An aspartate sits in a loop of this Escherichia coli fimbrial protein, bringing a negative charge to a surface otherwise rich in leucine, isoleucine and proline. The binder is a nanobody directed at that surface. All structures and effects described here come from computational prediction of the interface, not from measurement.

The target sequence: MKKVYVFFILLLCSHACTADIPTEISKDLTVRVNILEPPCILKSITSDVSFGEFSMVDVISGKVVKDVTLGFQNCYTTNNINITFSGQDLSSKDNGLIVKNQDGSPSGILIKLLYSKDGSEIDLSKGYNIEAKKSVITNVMKAKVLPIYDNLVNYRSGDFKSSLGLTIQYN

The starting nanobody: QVQLQESGGGLVQAGGSLRLSCKASGITSRIQYRTWYRQAPGKERELVALIFKSGQIDTVDSVKGRFTISRDNVQNTVYLEMNNLKPEDTAVYYCNARITRLVDSYWGQGTQVTVSS

Folding the sequences together gives this model.
């Protein structure tokens, strides 16, 4: 009885010691979560600029001008928005769009982009910079129609279309 | 640079005549359009007549048959001959010169024309 009890106590102590020692392993998992701010995006653009009907006298008078408005959102962490220009009708020599007649012949019409602040030309070869660091940005350029020909006889009435590609980079 | 100087304005009775002059100086060989504008009190400036480098002219309907634009290339001067003047023709008259493809143009100082009834 006493020898069996001593062996039973040793067995219970061995089992009790095993039962009192944690058999589970608890490990802390470090979770790294970066909540991204919404990106600075183009919300709106004047994608179709219509000058309506105009005469070459209106062009010569400098009256044929329209706004091109760009709207951006979520631009708090963006320092600058850079716009570069491209297109088949883009002339680096003339710093503008050379517009064609419907048959593809030269129209004598040139479209330039201007800074809204002072009416100076935007250099389309260097691009256009918008200072950001705001939640909402509304930026306005002006598109102005200019004459190339030095007479009226070379101009033809009709519908004109041109296109300009914008590449927008957020920095 | 192009500089423009207007002259020939003044006071005239209705039915009378005036001749305005606009002398250009500086780099005048690049000018493609010479233009007369007018601005009446409280009105926007309006185009009156233009002459192209080619010699082609145009005049607005309100003054057609009464006003004639002309030029003297030796003097670098553009004229506006105004006949049968009416009180409605009372304005400051400006000359303008334009080089095609350029956004900006050149302006004279203006000359007052006053037509009394």
């Amino acid at each position: 009885m006493k020898k069996v009890y001593v062996f039973f106590i040793l067995l219970l102590c061995s089992h009790a010691c095993t039962a009192d020692i944690p058999t589970e392993i608890s490990k802390d998992l470090t979770v790294r979560v970066n909540i991204l701010e919404p990106p600075c995006i183009l919300k709106s653009i004047t994608s179709d600029v219509s000058f309506g009907e105009f005469s070459m006298v209106d062009v010569i008078s400098g009256k044929v001008v329209k706004d091109v408005t760009l709207g951006f959102q979520n631009c708090y962490t963006t320092n600058n928005i850079n716009i570069t220009f491209s297109g088949q009708d883009l002339s680096s020599k003339d710093n503008g769009l050379i517009v064609k007649n419907q048959d593809g012949s030269p129209s004598g019409i040139l479209i330039k982009l201007l800074y809204s602040k002072d009416g100076s030309e935007i250099d389309l070869s260097k691009g256009y910079n918008i200072e950001a660091k705001k939640s909402v940005i509304t930026n306005v350029m002006k598109a102005k129609v200019l004459p190339i020909y030095d007479n009226l006889v070379n101009y033809r009435s009709g519908d004109f279309k041109s296109s300009l590609g914008l590449t927008i980079q957020y920095n | 640079q192009v500089q423009l100087q207007e002259s020939g304005g003044g006071l005239v009775q209705a039915g009378g005549s005036l001749r305005l002059s606009c002398k250009a100086s500086g780099i005048t060989s690049r000018i493609q359009y010479r233009t007369w504008y007018r601005q009446a009190p409280g009105k926007e400036r309006e185009l009156v007549a233009l002459i192209f480098k080619s010699g082609q002219i145009d005049t607005v309907d309100s003054v057609k048959g009464r006003f004639t634009i002309s030029r003297d290339n030796v003097q670098n001067t553009v004229y506006l001959e105004m006949n049968n003047l009416k009180p409605e023709d009372t304005a400051v008259y400006y000359c303008n010169a334009r080089i095609t493809r350029l956004v900006d143009s050149y302006w004279g100082q203006g000359t007052q024309v006053t037509v009394s009834s």

Numbering runs sequentially along each chain, without an antibody scheme. Substitutions are always in the binder, and each design is compared with the baseline, the best design up to that point.

We begin with Q32L in CDR1, where the glutamine rests against that aspartate, target D150. Predicted binding after Q32L is better than that of the starting nanobody. The leucine keeps D150 and also reaches target P147 and I148, nonpolar neighbors that probably suit it better than they suit an amide. Q32L enters the baseline.

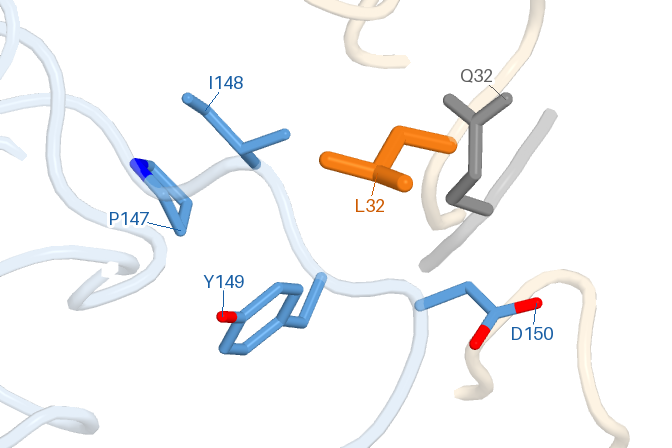
Q32L beside target P147, I148, Y149 and D150, with the old side chain gray, the new one orange and target residues blue. The close-ups each come from a single predicted structure, whose polar contacts are dashed; some don't hold up in repeat predictions, and the text doesn't count them.

F52M replaces a CDR2 ring that lies against target I60, D150, N151 and L152. If it is introduced, the predicted verdict is severe impairment. Methionine retains the loop contacts but loses I60, suggesting that a flexible chain cannot span helix and loop as the ring does. F52 stays.

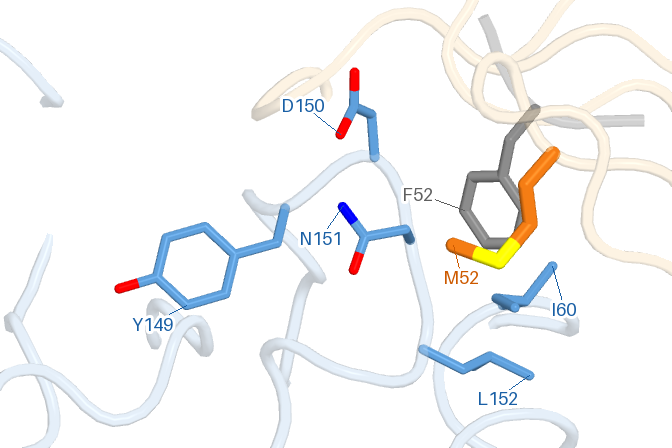
F52M with target I60 and Y149 through L152.

The next design combines L32W, T35L and S54D. L32 contacts target P147, I148 and D150, T35 only grazes I60, and S54 hydrogen-bonds to the D150 backbone. The computed effect is unfavorable for binding. Tryptophan keeps only D150, L35 remains peripheral, and D54 gives up the hydrogen bond and lies against target N151. Lost packing or an acid placed near D150 could each be responsible. None is kept.

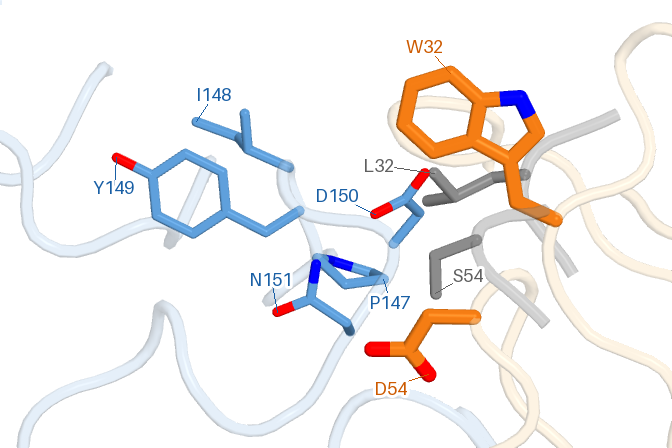
L32W and S54D with target P147 through N151.

L50F and K53R come together in CDR2, where L50 touches target I60 and K53 hardly reaches D150. Carrying both, the binder forms a predicted interaction stronger than the baseline's. F50 spans target I60 and L152, while R53 makes a salt bridge with D150. Broader hydrophobic cover and charge pairing are both plausible gains, though their shares cannot be separated. Both join the baseline.

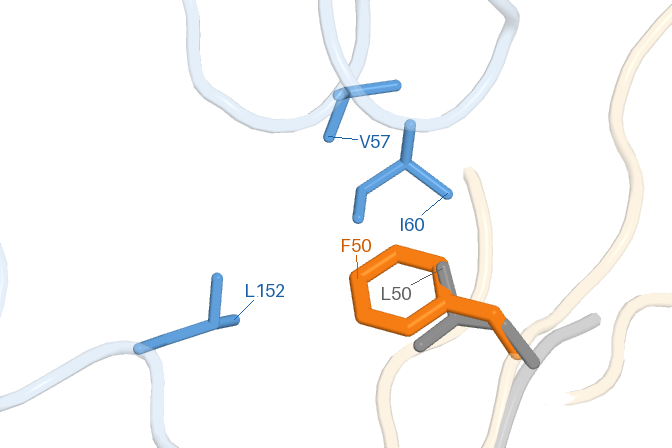
L50F with target V57, I60 and L152.

In CDR3, T100R changes a residue with no lasting target contact, and L102A one that skims target E121 and L146. Introduce the pair and the prediction shows no shift in binding. R100 only brushes target D150, and A102 stays at the fringe near K112, E121 and L146, so neither seems to engage enough to matter. The baseline stands.

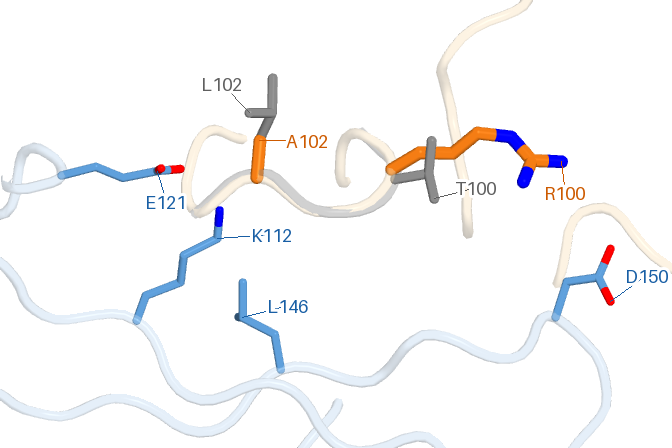
L102A and T100R with target K112, E121, L146 and D150.

F50L, F52I and V103Y follow. The two phenylalanines share target I60 and L152, while V103 in CDR3 contacts target L114 and E121, with a backbone hydrogen bond to the latter. Predicted binding is far worse than that of the baseline. The nanobody shifts: L50 meets target M56 and V57, I52 meets M56 and L152, and Y103 moves to Y149. Removing both rings may unseat it, although V103Y could contribute. All are discarded.

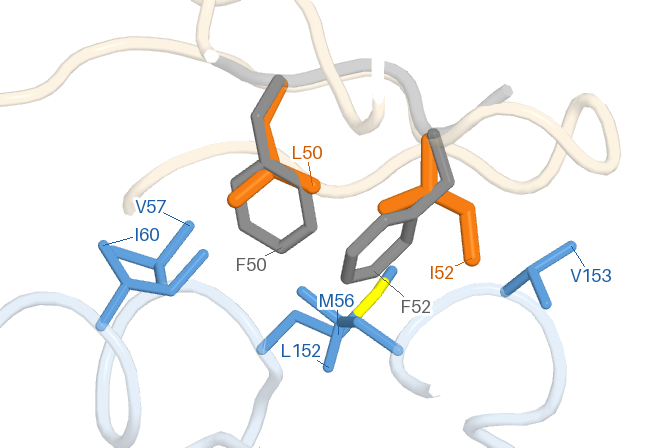
F52I and F50L, with the old binder laid onto the new pose, beside target M56, V57, I60, L152 and V153.

R53Y alters the arginine that pairs with target D150. With this substitution, the computed verdict is impairment. Tyrosine lies against D150, and the two backbones hydrogen-bond, but the side chain offers no positive charge. Binder R30 picks up a salt bridge to D150, apparently without compensating, and F50 loses target L152. R53 is retained.

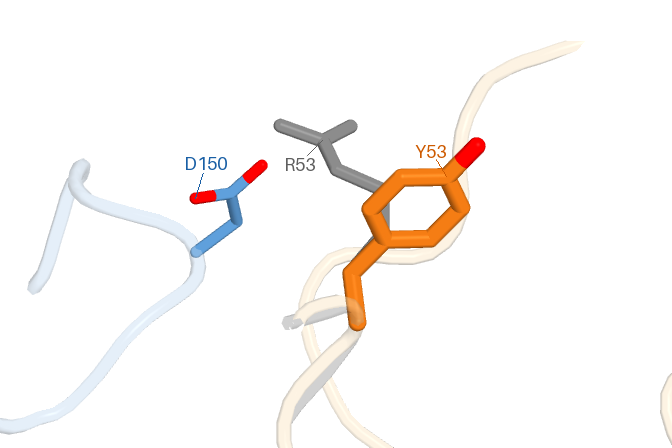
R53Y and target D150, with the old binder laid onto the new pose.

Consider Y33D, F52I and V103L together. Y33 contacts target I60 and P147 and hydrogen-bonds to the I60 backbone, F52 spans I60 and the D150 loop, and V103 sits on L114 and E121. The predicted effect on binding is unfavorable. The nanobody docks differently, with D33 and I52 at target P106 and L103 at N154, Y155 and R156. Losing two aromatics over I60 may destabilize the original pose, but no single substitution can be blamed. The baseline is unchanged.

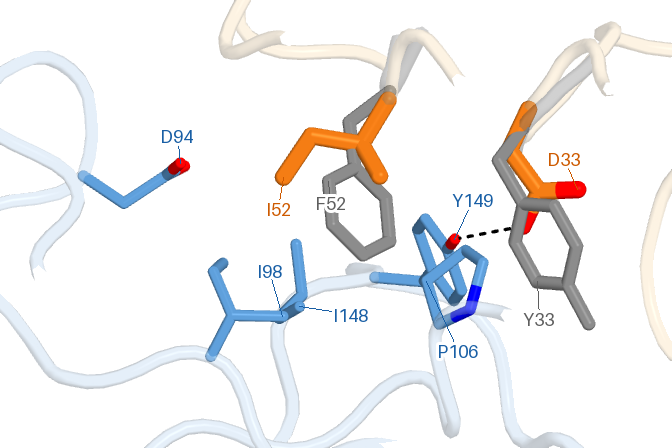
F52I and Y33D, with the old binder laid onto the new pose, beside target D94, I98, P106, I148 and Y149.

L102D changes the leucine lying just within reach of target E121 and L146. Carrying it, the binder is expected to interact more weakly than the baseline does. The new carboxylate sits close to that of E121, and repulsion would explain why aspartate costs something where alanine seemed harmless. It is dropped.

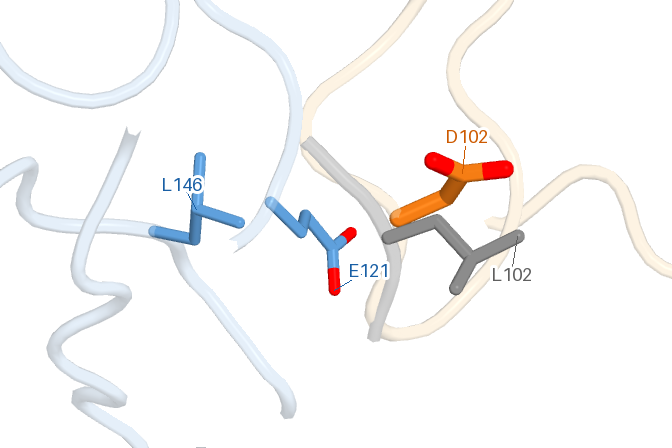
L102D with target E121 and L146.

R98Y replaces a CDR3 arginine that lies near another positive charge, target K144. Introduce it and modelled binding stays about where it was. Tyrosine removes the like-charge pairing and settles against target L146 and P147. That looks helpful, so the contacts do not explain the flat result. R98 remains.

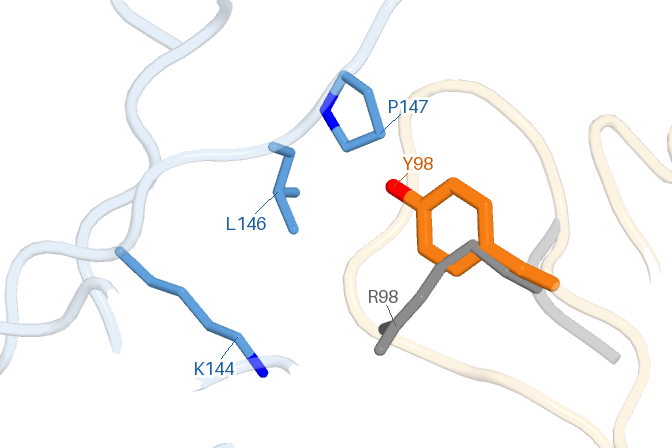
R98Y with target K144, L146 and P147.

F52Y adds a hydroxyl to the ring that contacts target I60, D150, N151 and L152. Predicted binding after this substitution is much worse than the baseline's. Tyrosine touches the same residues, so contacts alone give no explanation. One possibility is that the hydroxyl is shielded from water without finding a partner. Phenylalanine is kept.

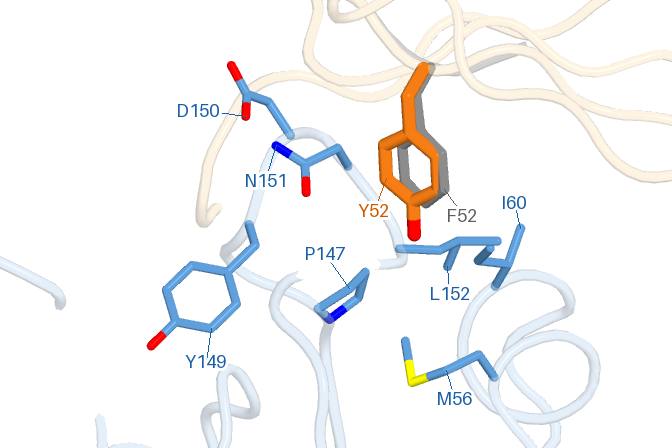
F52Y with target M56, I60, P147 and Y149 through L152.

F50E substitutes the ring lying across target I60 and L152. If it is introduced, the predicted verdict is heavy impairment. No reliable pose emerges, so the glutamate's contacts cannot be described. Burying a charge against two aliphatic side chains would probably be costly. F50 stays.

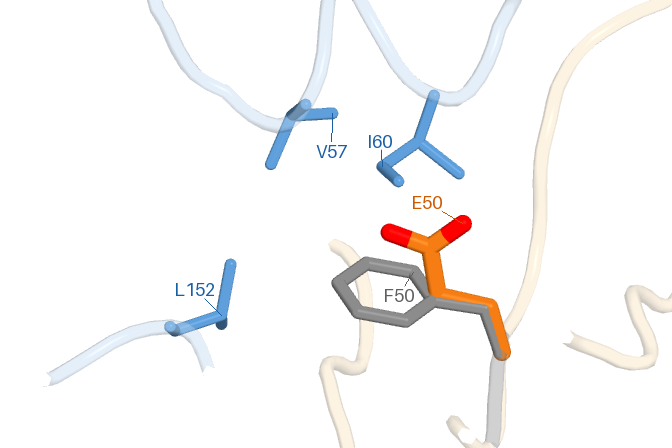
F50E, with the variant laid onto the earlier design's pose, beside target V57, I60 and L152.

F52W is paired with D58Y. F52 covers target I60 and D150 through L152, whereas D58 scarcely meets L152. The computed effect is unfavorable for binding. Tryptophan extends to target P147 and Y155, and Y58 reaches V57, yet framework L47 loses target S61. The larger rings may disturb the fit, though either could be at fault. Neither is carried forward.

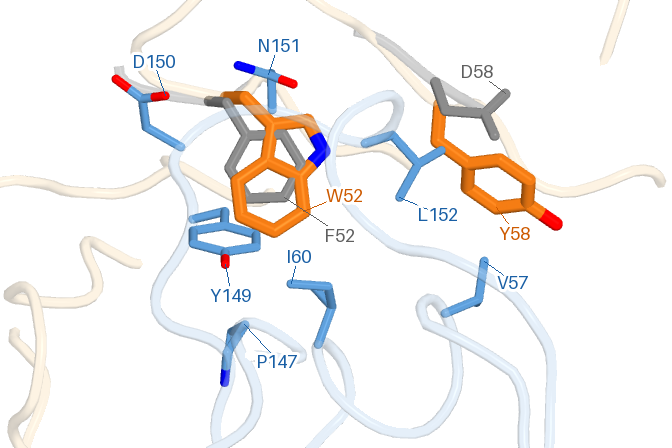
F52W and D58Y with target V57, I60, P147 and Y149 through L152.

Y33H, Q56S and L102A arrive together. Y33 contacts target I60 and P147, Q56 lies on N151 and L152 and hydrogen-bonds to the L152 backbone, and L102 is marginal. Carrying these, the binder forms a stronger predicted interaction than the baseline. H33 keeps only I60, and A102 stays peripheral. S56 preserves the backbone hydrogen bond and adds one to target N151. That short polar side chain may fit the loop better, but its effect is not isolated. All three enter the baseline.

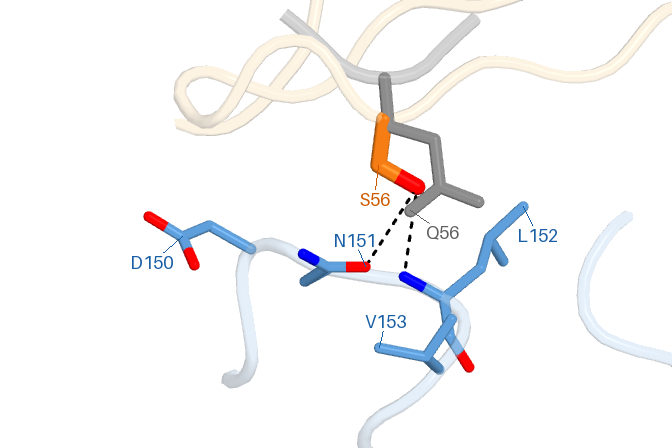
Q56S with target D150, N151, L152 and V153.

D58L and T100R change one residue that grazes target L152 and another with no stable contact. Introduce them and what you get is no predicted shift in binding. L58 lies against target V57 and L152, R100 finds no steady partner, and binder R53 loses its salt bridge to D150. The gain and loss may cancel. Neither substitution is kept.

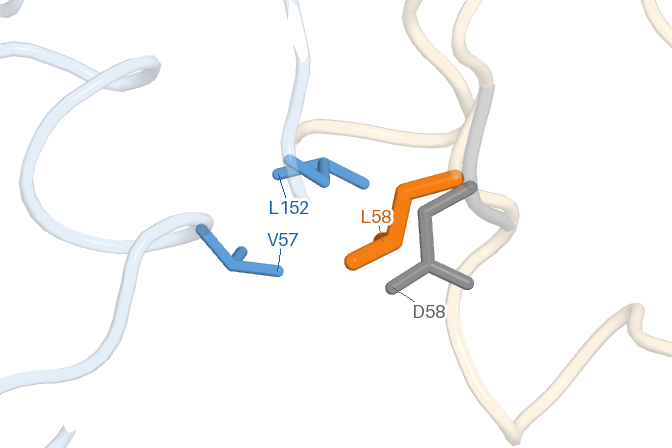
D58L with target V57 and L152.

The best design overall carries Q32L, Y33H, L50F, K53R, Q56S and L102A. It is predicted to bind far better than the starting nanobody, with a confidently modelled interface.

Its sequence: QVQLQESGGGLVQAGGSLRLSCKASGITSRILHRTWYRQAPGKERELVAFIFRSGSIDTVDSVKGRFTISRDNVQNTVYLEMNNLKPEDTAVYYCNARITRAVDSYWGQGTQVTVSS

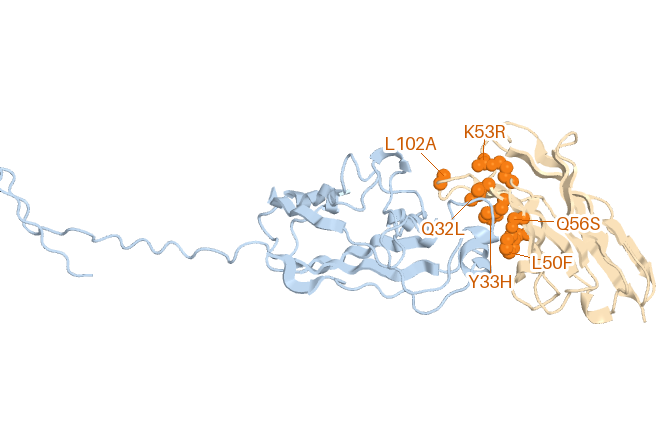
The final complex, with the target pale blue, the binder pale orange and side chains that differ from the start as orange spheres.

For this target, the predictions favor a hydrophobic center with polar contacts around it. Phenylalanines at binder positions 50 and 52 cover target I60 and L152, supported by leucine at 32 against P147 and by framework Y37 and L47 along the helix bearing S61. At the target's D150 loop, they favor arginine at 53 and small hydrogen-bonding side chains at 54 and 56. In CDR3, R101 pairs with target D94 and V103 meets L114 and E121, though neither is tested alone.

The predictions argue against replacing F52, even with another aromatic, and against acids at 50 or at 102 near target E121. Extra contacts from binder positions 58 and 98 bring no computed gain in these designs, so a larger footprint is not enough in itself.